# Mutational analysis of a minibinder against a glycerol operon regulatory protein

The binder covered a mostly helical surface of the glycerol operon regulatory protein from Chloroflexota, where a nonpolar stretch runs between loops on one side and charged helical residues on the other. All structures and effects described here are computed predictions that have not been verified by measurement.

Target sequence: MLPSKTGFRLVKFTPQRMNDRYFVEALARGLQVLEAFSEAEPSLTLTEIISIVELNKSTVFRLVHTLESLGYLKRDPETKRYRPALKVLQLGFTALNSLEMAEIARPYLRTLSAQCGETTNMTIRDGAEIVYIVRNKTQQIFSVNLQLGSRLPVYCTSMGKAQLIDLSPQELSDLLGDGPYPKLGPNTITTLEALVDELARVREQGYAINDEELAAGLLSVAAPVRDHSGQIVAAINVSMPRARSSQQEVTRVLAPRVVRTAHEISLALGARA

Starting 64-residue binder: MSEEELNDELQKELLDIVMRLSLIIFKAEGNDEAVRRARAIKEKYEGSKDFRGQKREFQEVANS

A model of the two together, with the target as the first chain:
Amino acid sequence: MLPSKTGFRLVKFTPQRMNDRYFVEALARGLQVLEAFSEAEPSLTLTEIISIVELNKSTVFRLVHTLESLGYLKRDPETKRYRPALKVLQLGFTALNSLEMAEIARPYLRTLSAQCGETTNMTIRDGAEIVYIVRNKTQQIFSVNLQLGSRLPVYCTSMGKAQLIDLSPQELSDLLGDGPYPKLGPNTITTLEALVDELARVREQGYAINDEELAAGLLSVAAPVRDHSGQIVAAINVSMPRARSSQQEVTRVLAPRVVRTAHEISLALGARA
Amino acid sequence: MSEEELNDELQKELLDIVMRLSLIIFKAEGNDEAVRRARAIKEKYEGSKDFRGQKREFQEVANS
Repeated sequence: MLPSKTGFRLVKFTPQRMNDRYFVEALARGLQVLEAFSEAEPSLTLTEIISIVELNKSTVFRLVHTLESLGYLKRDPETKRYRPALKVLQLGFTALNSLEMAEIARPYLRTLSAQCGETTNMTIRDGAEIVYIVRNKTQQIFSVNLQLGSRLPVYCTSMGKAQLIDLSPQELSDLLGDGPYPKLGPNTITTLEALVDELARVREQGYAINDEELAAGLLSVAAPVRDHSGQIVAAINVSMPRARSSQQEVTRVLAPRVVRTAHEISLALGARA
Repeated sequence: MSEEELNDELQKELLDIVMRLSLIIFKAEGNDEAVRRARAIKEKYEGSKDFRGQKREFQEVANS
């Protein structure tokens, strides 16, 4: 991060922009405008922004108008000064909350993985996808090539289903459409009606099973994690080769452990007992 | 670098960015009390790895 004459500035990005066909100049210029604000100059007139970013007036006017329209800048109509809006700060807190959840959850997931001898994971939901934020691999012969930040569809994953249980059928339709959903494994749920029925079972029993819905030979069991407000903010699971466990072992031993661990993490996040 | 070390570095970097953005916003609003509280939190947690505590206190200032 390089300092600027106005106090705070993110590292200036200096790629070979003239020869890079993927570089979006307008986006870069918009970010320059946001980076013009500092502790020394926390609000700026249009003229001051123009001076700082060294772009012509019409370009800066359009950039500032766009950022204001999107809610990233606020304009004081009396002084005509702009300032960063809380929306920018909320993006930062969203990222911090995910890192905090991962830090809190990690020892519980390590314990669960040690108890069951299988890989454990944690994801958050972002729309119709889950995003991996914790993964505790074991020394297993069977391996799925997933990394932190990997994305998978909600409808065909145990952690995805666990995070959908509080949505109404209409909210599910708005999120995923009415189907058919892509078939990814032998048992993939491909219709909205079947998914709604599955989620009702998940809600009643407190855990979700993925039995070859994502891929042949893959089994996982997930439970939701709730925060202090009672909202589902994540899910955890255990993932394993399907051949390693019987149906009775999954429902009688594994699922209760996953549910208990999810509850412990929820309590650590401030959920009510 | 381990996942834990990477997570620590990311939290430290993001907290610094969030704190600087908050100071910009609070100053622009003329909220001198929020500015004083935010700076006190920064000083209290200098060199600390208690990211959860720092985030919590800062969130309280941002929500006030």

## The central patch and its edges

In trial 1, L21F/A62V was predicted to be highly beneficial for binding. The starting design could not be placed reliably on the target. In the variant, binder Phe21 (helix 1) rested on target Pro84 and Val88, and binder Val62 (helix 3) on target Leu89 and Phe93. Added nonpolar surface probably helped seat the helices, although neither mutation could be credited separately. The variant became the current lead.

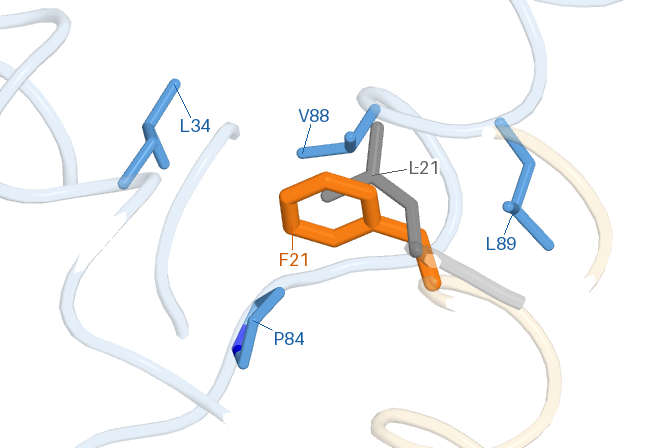
L21F near target Leu34, Pro84, Val88 and Leu89, with the old side chain gray, the new one orange and target residues blue. Dashes in these pictures mark polar contacts in a single prediction; the text follows the consensus of the predictions, so the two can differ.

In silico, E3M/L23I (trial 2, helix 1) lowered affinity. Binder Glu3 had formed a salt bridge with target Arg106, whereas methionine touched target Leu148. Position 23 stayed against target Glu39, whose backbone gained a hydrogen bond from binder Lys27. The lost charge pair may have outweighed these gains, and the mutations were dropped.

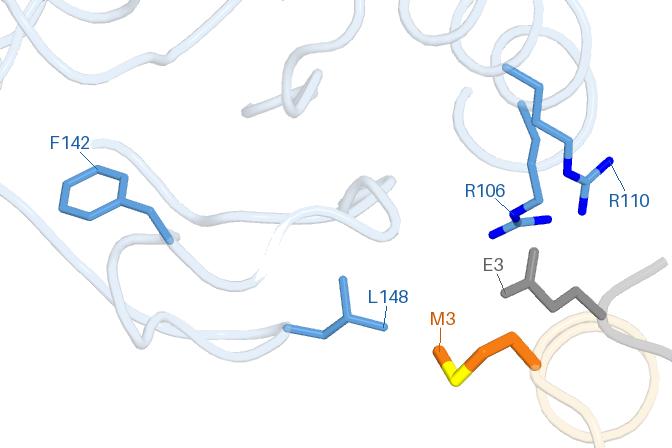
E3M with target Arg106, Arg110, Phe142 and Leu148.

I24F/K27A (trial 3, helix 1) left a far weaker predicted binder and was discarded. Binder Ile24 had nestled among target Phe37, Ser38, Glu39, Pro42 and Pro84, while binder Lys27 paired with Glu39. The variant had no dependable binding position, possibly because of crowding by the ring, loss of the salt bridge, or both.

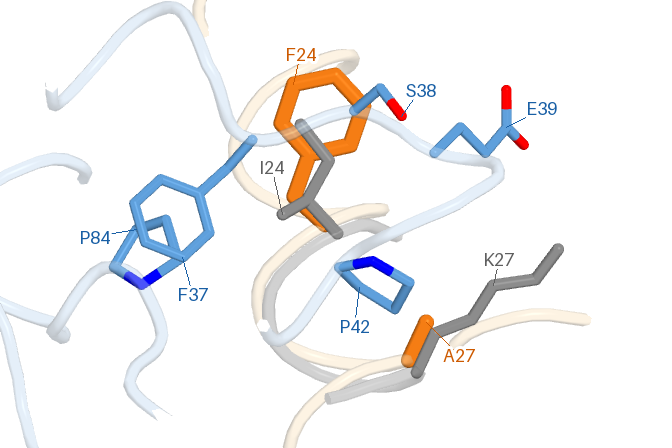
I24F/K27A with target Phe37, Ser38, Glu39, Pro42 and Pro84.

Scoring Q59R (trial 4, helix 3) suggested essentially unchanged binding. Both side chains lay against target Phe93, so the added charge apparently contributed little. Binder Asn7 gained a hydrogen bond to target Glu103, but the current lead stood.

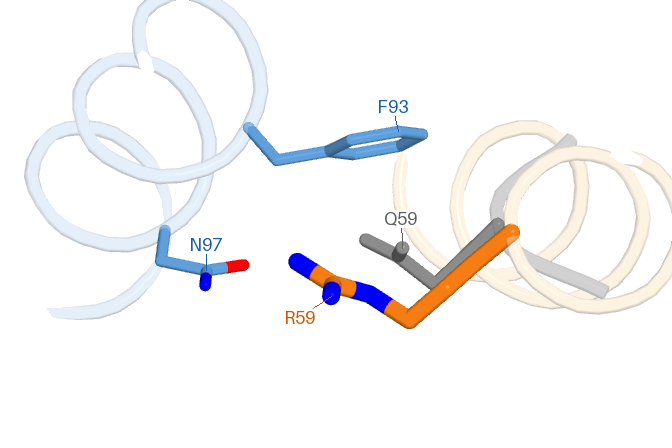
Q59R beside target Phe93 and Asn97.

Against the current lead, the L14I variant (trial 5, helix 1) was predicted to bind tighter. Leucine had touched target Ala95 and Leu96; isoleucine kept both and also reached Gly92. Branching closer to the backbone may have fitted the shallow surface that glycine leaves on a helix. L14I was carried forward.

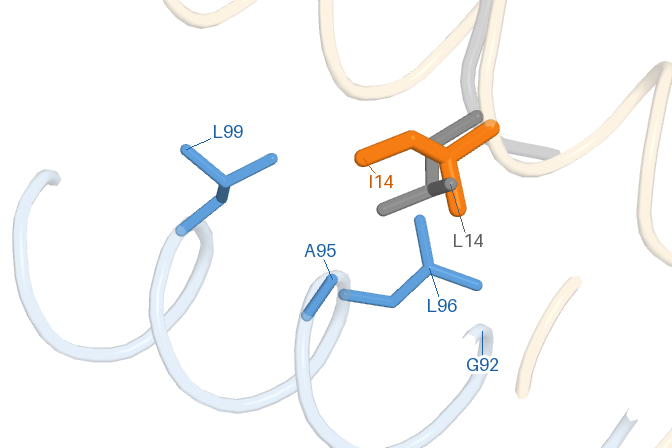
L14I facing target Gly92, Ala95, Leu96 and Leu99.

For modelled binding, E3R/N7Q (trial 6, helix 1) was harmful. Binder Arg3 replaced the salt bridge to target Arg106 with a close, probably repulsive, approach of like charges. Binder Gln7 kept the hydrogen bond to the backbone of target Leu99 but switched its other partner from Glu103 to Arg106. Losses elsewhere included the bridge from binder Glu4 to target Arg110. Neither mutation was kept.

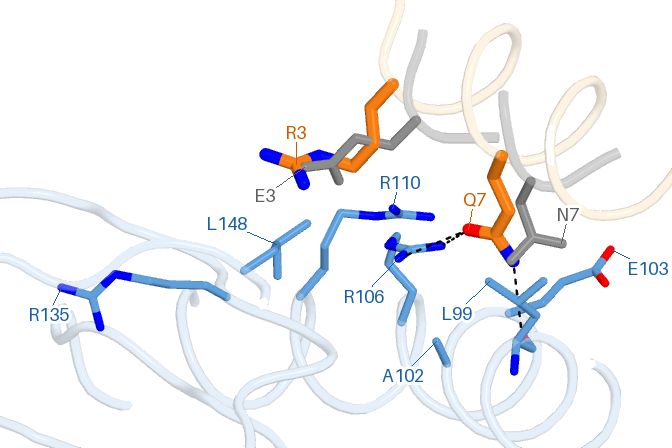
E3R/N7Q among target Leu99, Glu103, Arg106 and Arg110.

## The target's loops and Phe93

In silico, F21R/Q59K (trial 7) lowered affinity sharply and was rejected. Binder Phe21 had covered target Leu34, Pro84 and Val88, whereas arginine only hydrogen-bonded to the backbone of target Phe37. Binder Lys59 still met target Phe93. Since position 59 had already tolerated a positive charge, a poor fit of the long, cationic Arg21 was the likelier cause.

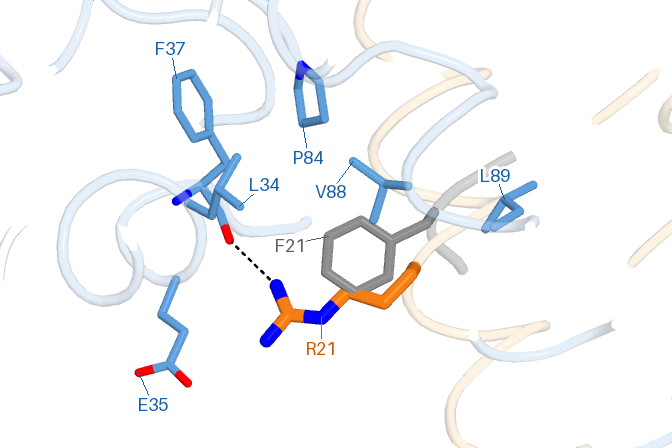
F21R with target Leu34, Phe37, Pro84 and Val88.

Q59R, repeated in trial 8 with Ile14 now present, left an about equally good predicted binder. Arginine again preserved the contact that glutamine made with target Phe93, and it was not adopted.

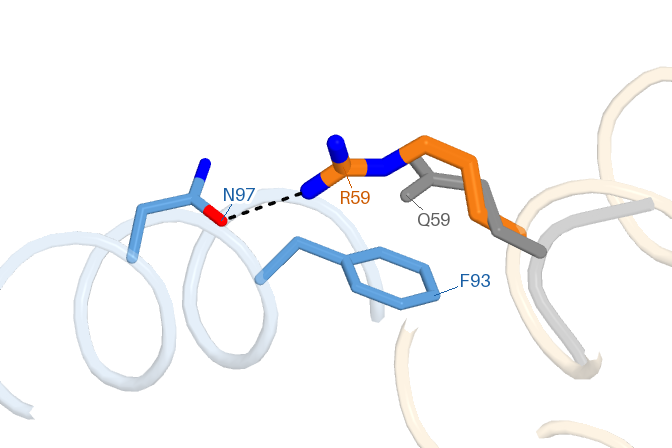
Q59R alongside target Phe93 and Asn97.

Scoring E4R/I24N (trial 9, helix 1) suggested much poorer binding. Binder position 4 exchanged its salt bridge with target Arg110 for one with Glu103. Binder Asn24 hydrogen-bonded to the backbone of target Phe37 and Glu39, but lost the packing of isoleucine against Phe37 and Pro84. Polar bonds, which must compete with water, may have been poor compensation. The pair was dropped.

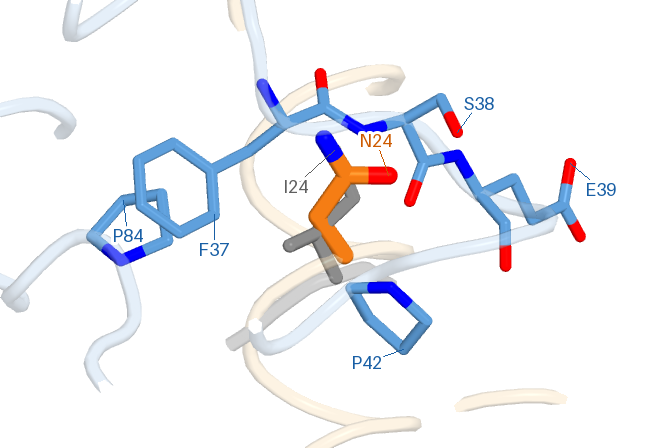
I24N among target Phe37, Ser38, Glu39, Pro42 and Pro84.

The Q59H variant (trial 10) and the current lead were expected to bind about the same. Histidine leaned on target Phe93 as glutamine had, suggesting an undemanding contact. Binder Gln59 stayed.

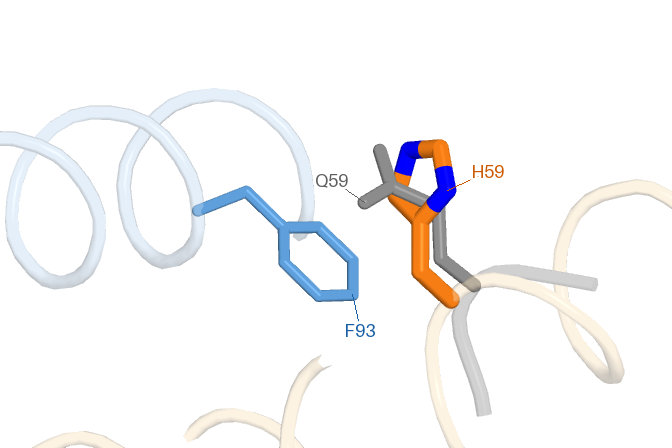
Q59H next to target Phe93.

For predicted binding, S22A/F58L (trial 11) was beneficial. In binder helix 1, alanine kept the contact of serine with target Leu89 while removing a hydroxyl beside that nonpolar residue. In helix 3, Leu58 settled against target Phe93, which the bulkier phenylalanine had only grazed. Either change could explain the gain. Binder Ile24 also reached target Glu39, while binder Val62 lost Leu89. Both mutations entered the current lead.

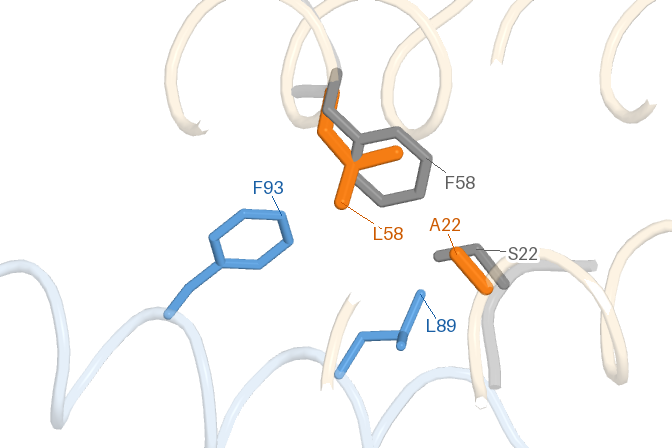
S22A/F58L with target Leu89 and Phe93.

## The polar rim and adjoining helical face

In silico, K55L (trial 12, helix 3) reduced affinity. Leucine preserved the packing against target Phe93 and Leu96, but could not make the hydrogen bond to Asn97 or the salt bridge to Glu100. Lysine probably suited this boundary because its carbon chain covers nonpolar surface while its charged tip reaches polar partners. It was retained.

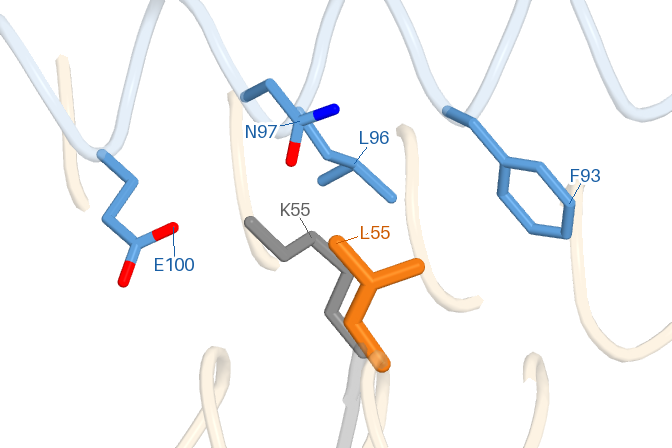
K55L with target Phe93, Leu96, Asn97 and Glu100.

R20F/A28L (trial 13, helix 1) left a weaker modelled binder and was set aside. Binder Arg20 had bridged to target Glu35 and hydrogen-bonded to the Phe37 backbone; phenylalanine instead touched target Phe8. Binder Leu28 stayed against target Pro42 and Arg83 but lacked the backbone hydrogen bond that alanine made to Arg83. Lost polar contacts at either position could account for the decline.

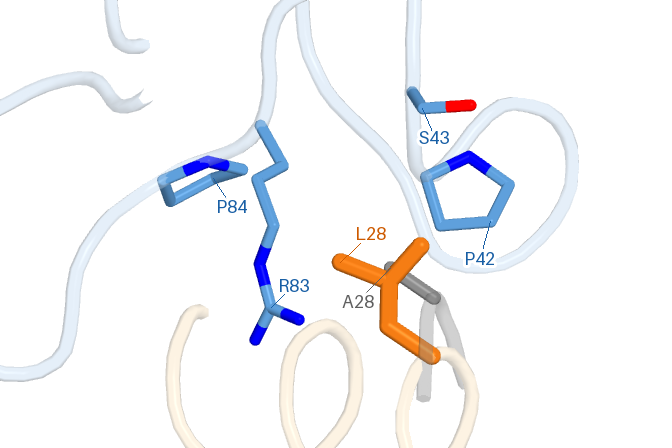
A28L near target Pro42, Ser43, Arg83 and Pro84.

Scoring I14L/K55L (trial 14) suggested far poorer binding, and the current lead was unchanged. Binder position 55 again lost its polar partners, while Leu14 kept target Leu96 but not Gly92 or Ala95. Binder Asn7 and Leu10 also disengaged from target Leu99. The drop exceeded that of K55L alone, supporting a contribution from Ile14.

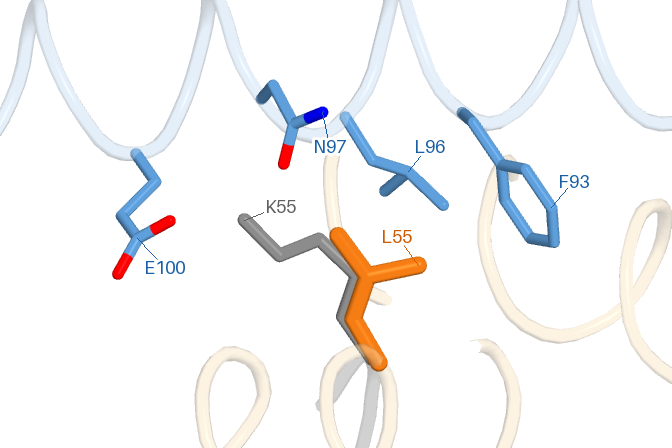
K55L facing target Phe93, Leu96, Asn97 and Glu100.

The E4H/F21E variant (trial 15) was predicted to bind about as well as the current lead, which remained in place. Binder position 4 traded its bridge to target Arg110 for a hydrogen bond to Glu103. Binder Glu21 kept target Val88 but lost Pro84. The contacts did not explain why these losses were tolerated.

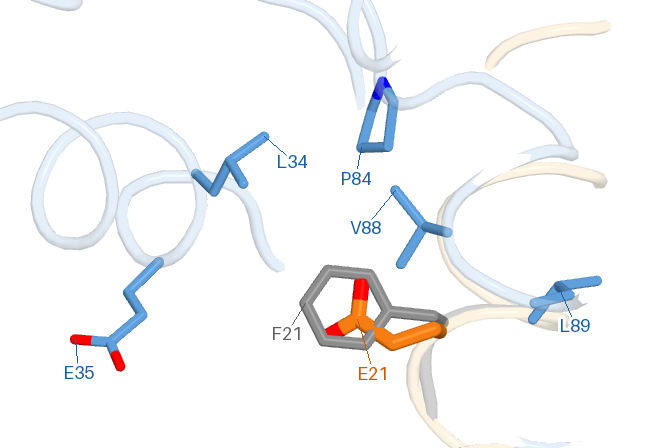
F21E near target Leu34, Glu35, Pro84 and Val88.

For computed binding, E4D (trial 16) was largely inconsequential and was not kept. The shorter acid paired with target Arg106 instead of Arg110, plausibly an even exchange. Binder Gln11 lost contact with target Leu96, and binder Ala28 its hydrogen bond to target Arg83, suggesting that neither interaction was essential.

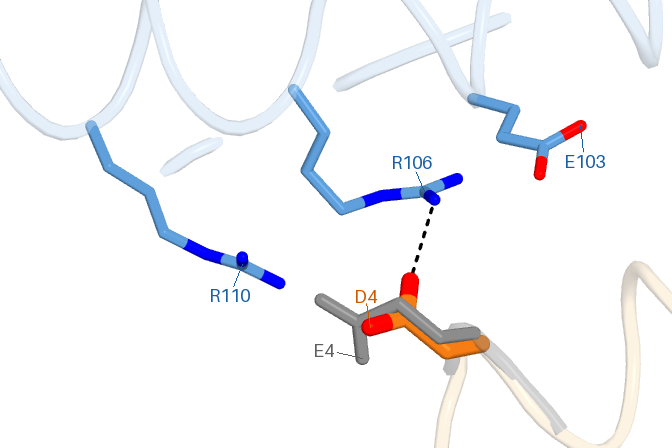
E4D among target Glu103, Arg106 and Arg110.

In silico, V18F/Q59A (trial 17) lowered affinity greatly and was rejected. Binder Val18 (helix 1) had sat on target Gly92 and Phe93; phenylalanine added Leu89, and binder Ala59 still touched Phe93. Although binder Val62 regained Leu89, binder Ile14 lost Gly92 and binder Leu58 lost Phe93. The large ring may have wedged the surfaces apart, though it was not tested alone.

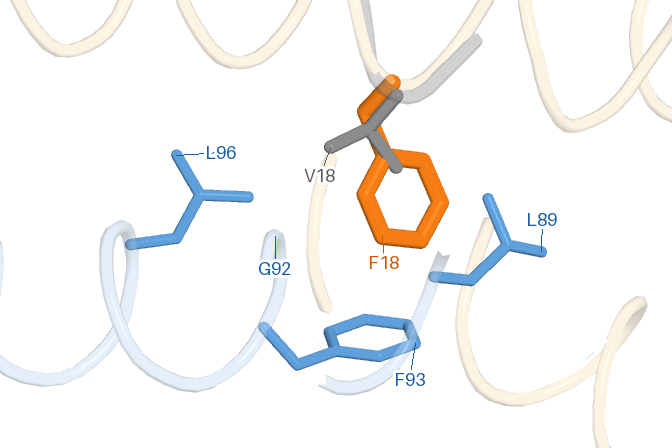
V18F against target Leu89, Gly92, Phe93 and Leu96.

## The whole interface

The best design came from trial 11 and carried L14I/L21F/S22A/F58L/A62V. It had a confidently modelled interface and was predicted to bind far better than the start.

Final sequence: MSEEELNDELQKEILDIVMRFALIIFKAEGNDEAVRRARAIKEKYEGSKDFRGQKRELQEVVNS

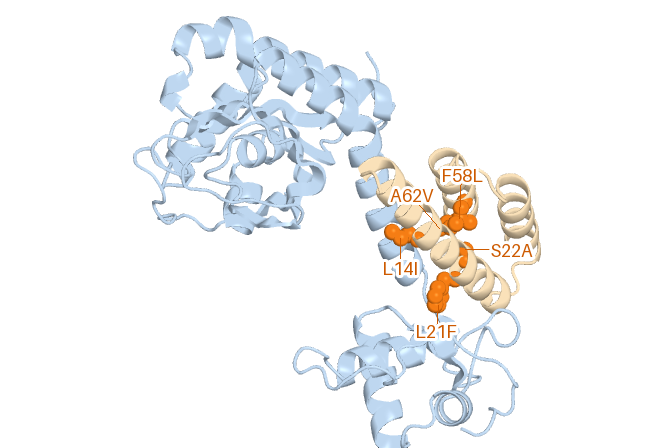
The final complex, with the target pale blue, the binder pale orange and side chains that differ from the start as orange spheres.

The predictions favored compact nonpolar side chains over the target helix from Leu89 to Leu96: binder Ile14, Val18, Ala22, Leu58 and Val62, of which only Ile14 was tested in isolation. Toward the target's loops, they favored binder Ile24 and Phe21, although a variant with Glu21 held level. Position 59 accepted glutamine, arginine or histidine.

Around this core, they favored complementary charges: acids at binder positions 3 and, less strictly, 4 facing target Arg106 and Arg110, and binder Arg20, Lys27 and Lys55 near target Glu35, Glu39 and Glu100, respectively. They argued against leucine at 55 and, on the evidence of paired mutations, against aromatic rings at 18, 20 or 24, asparagine at 24, and arginine at 3 or 21.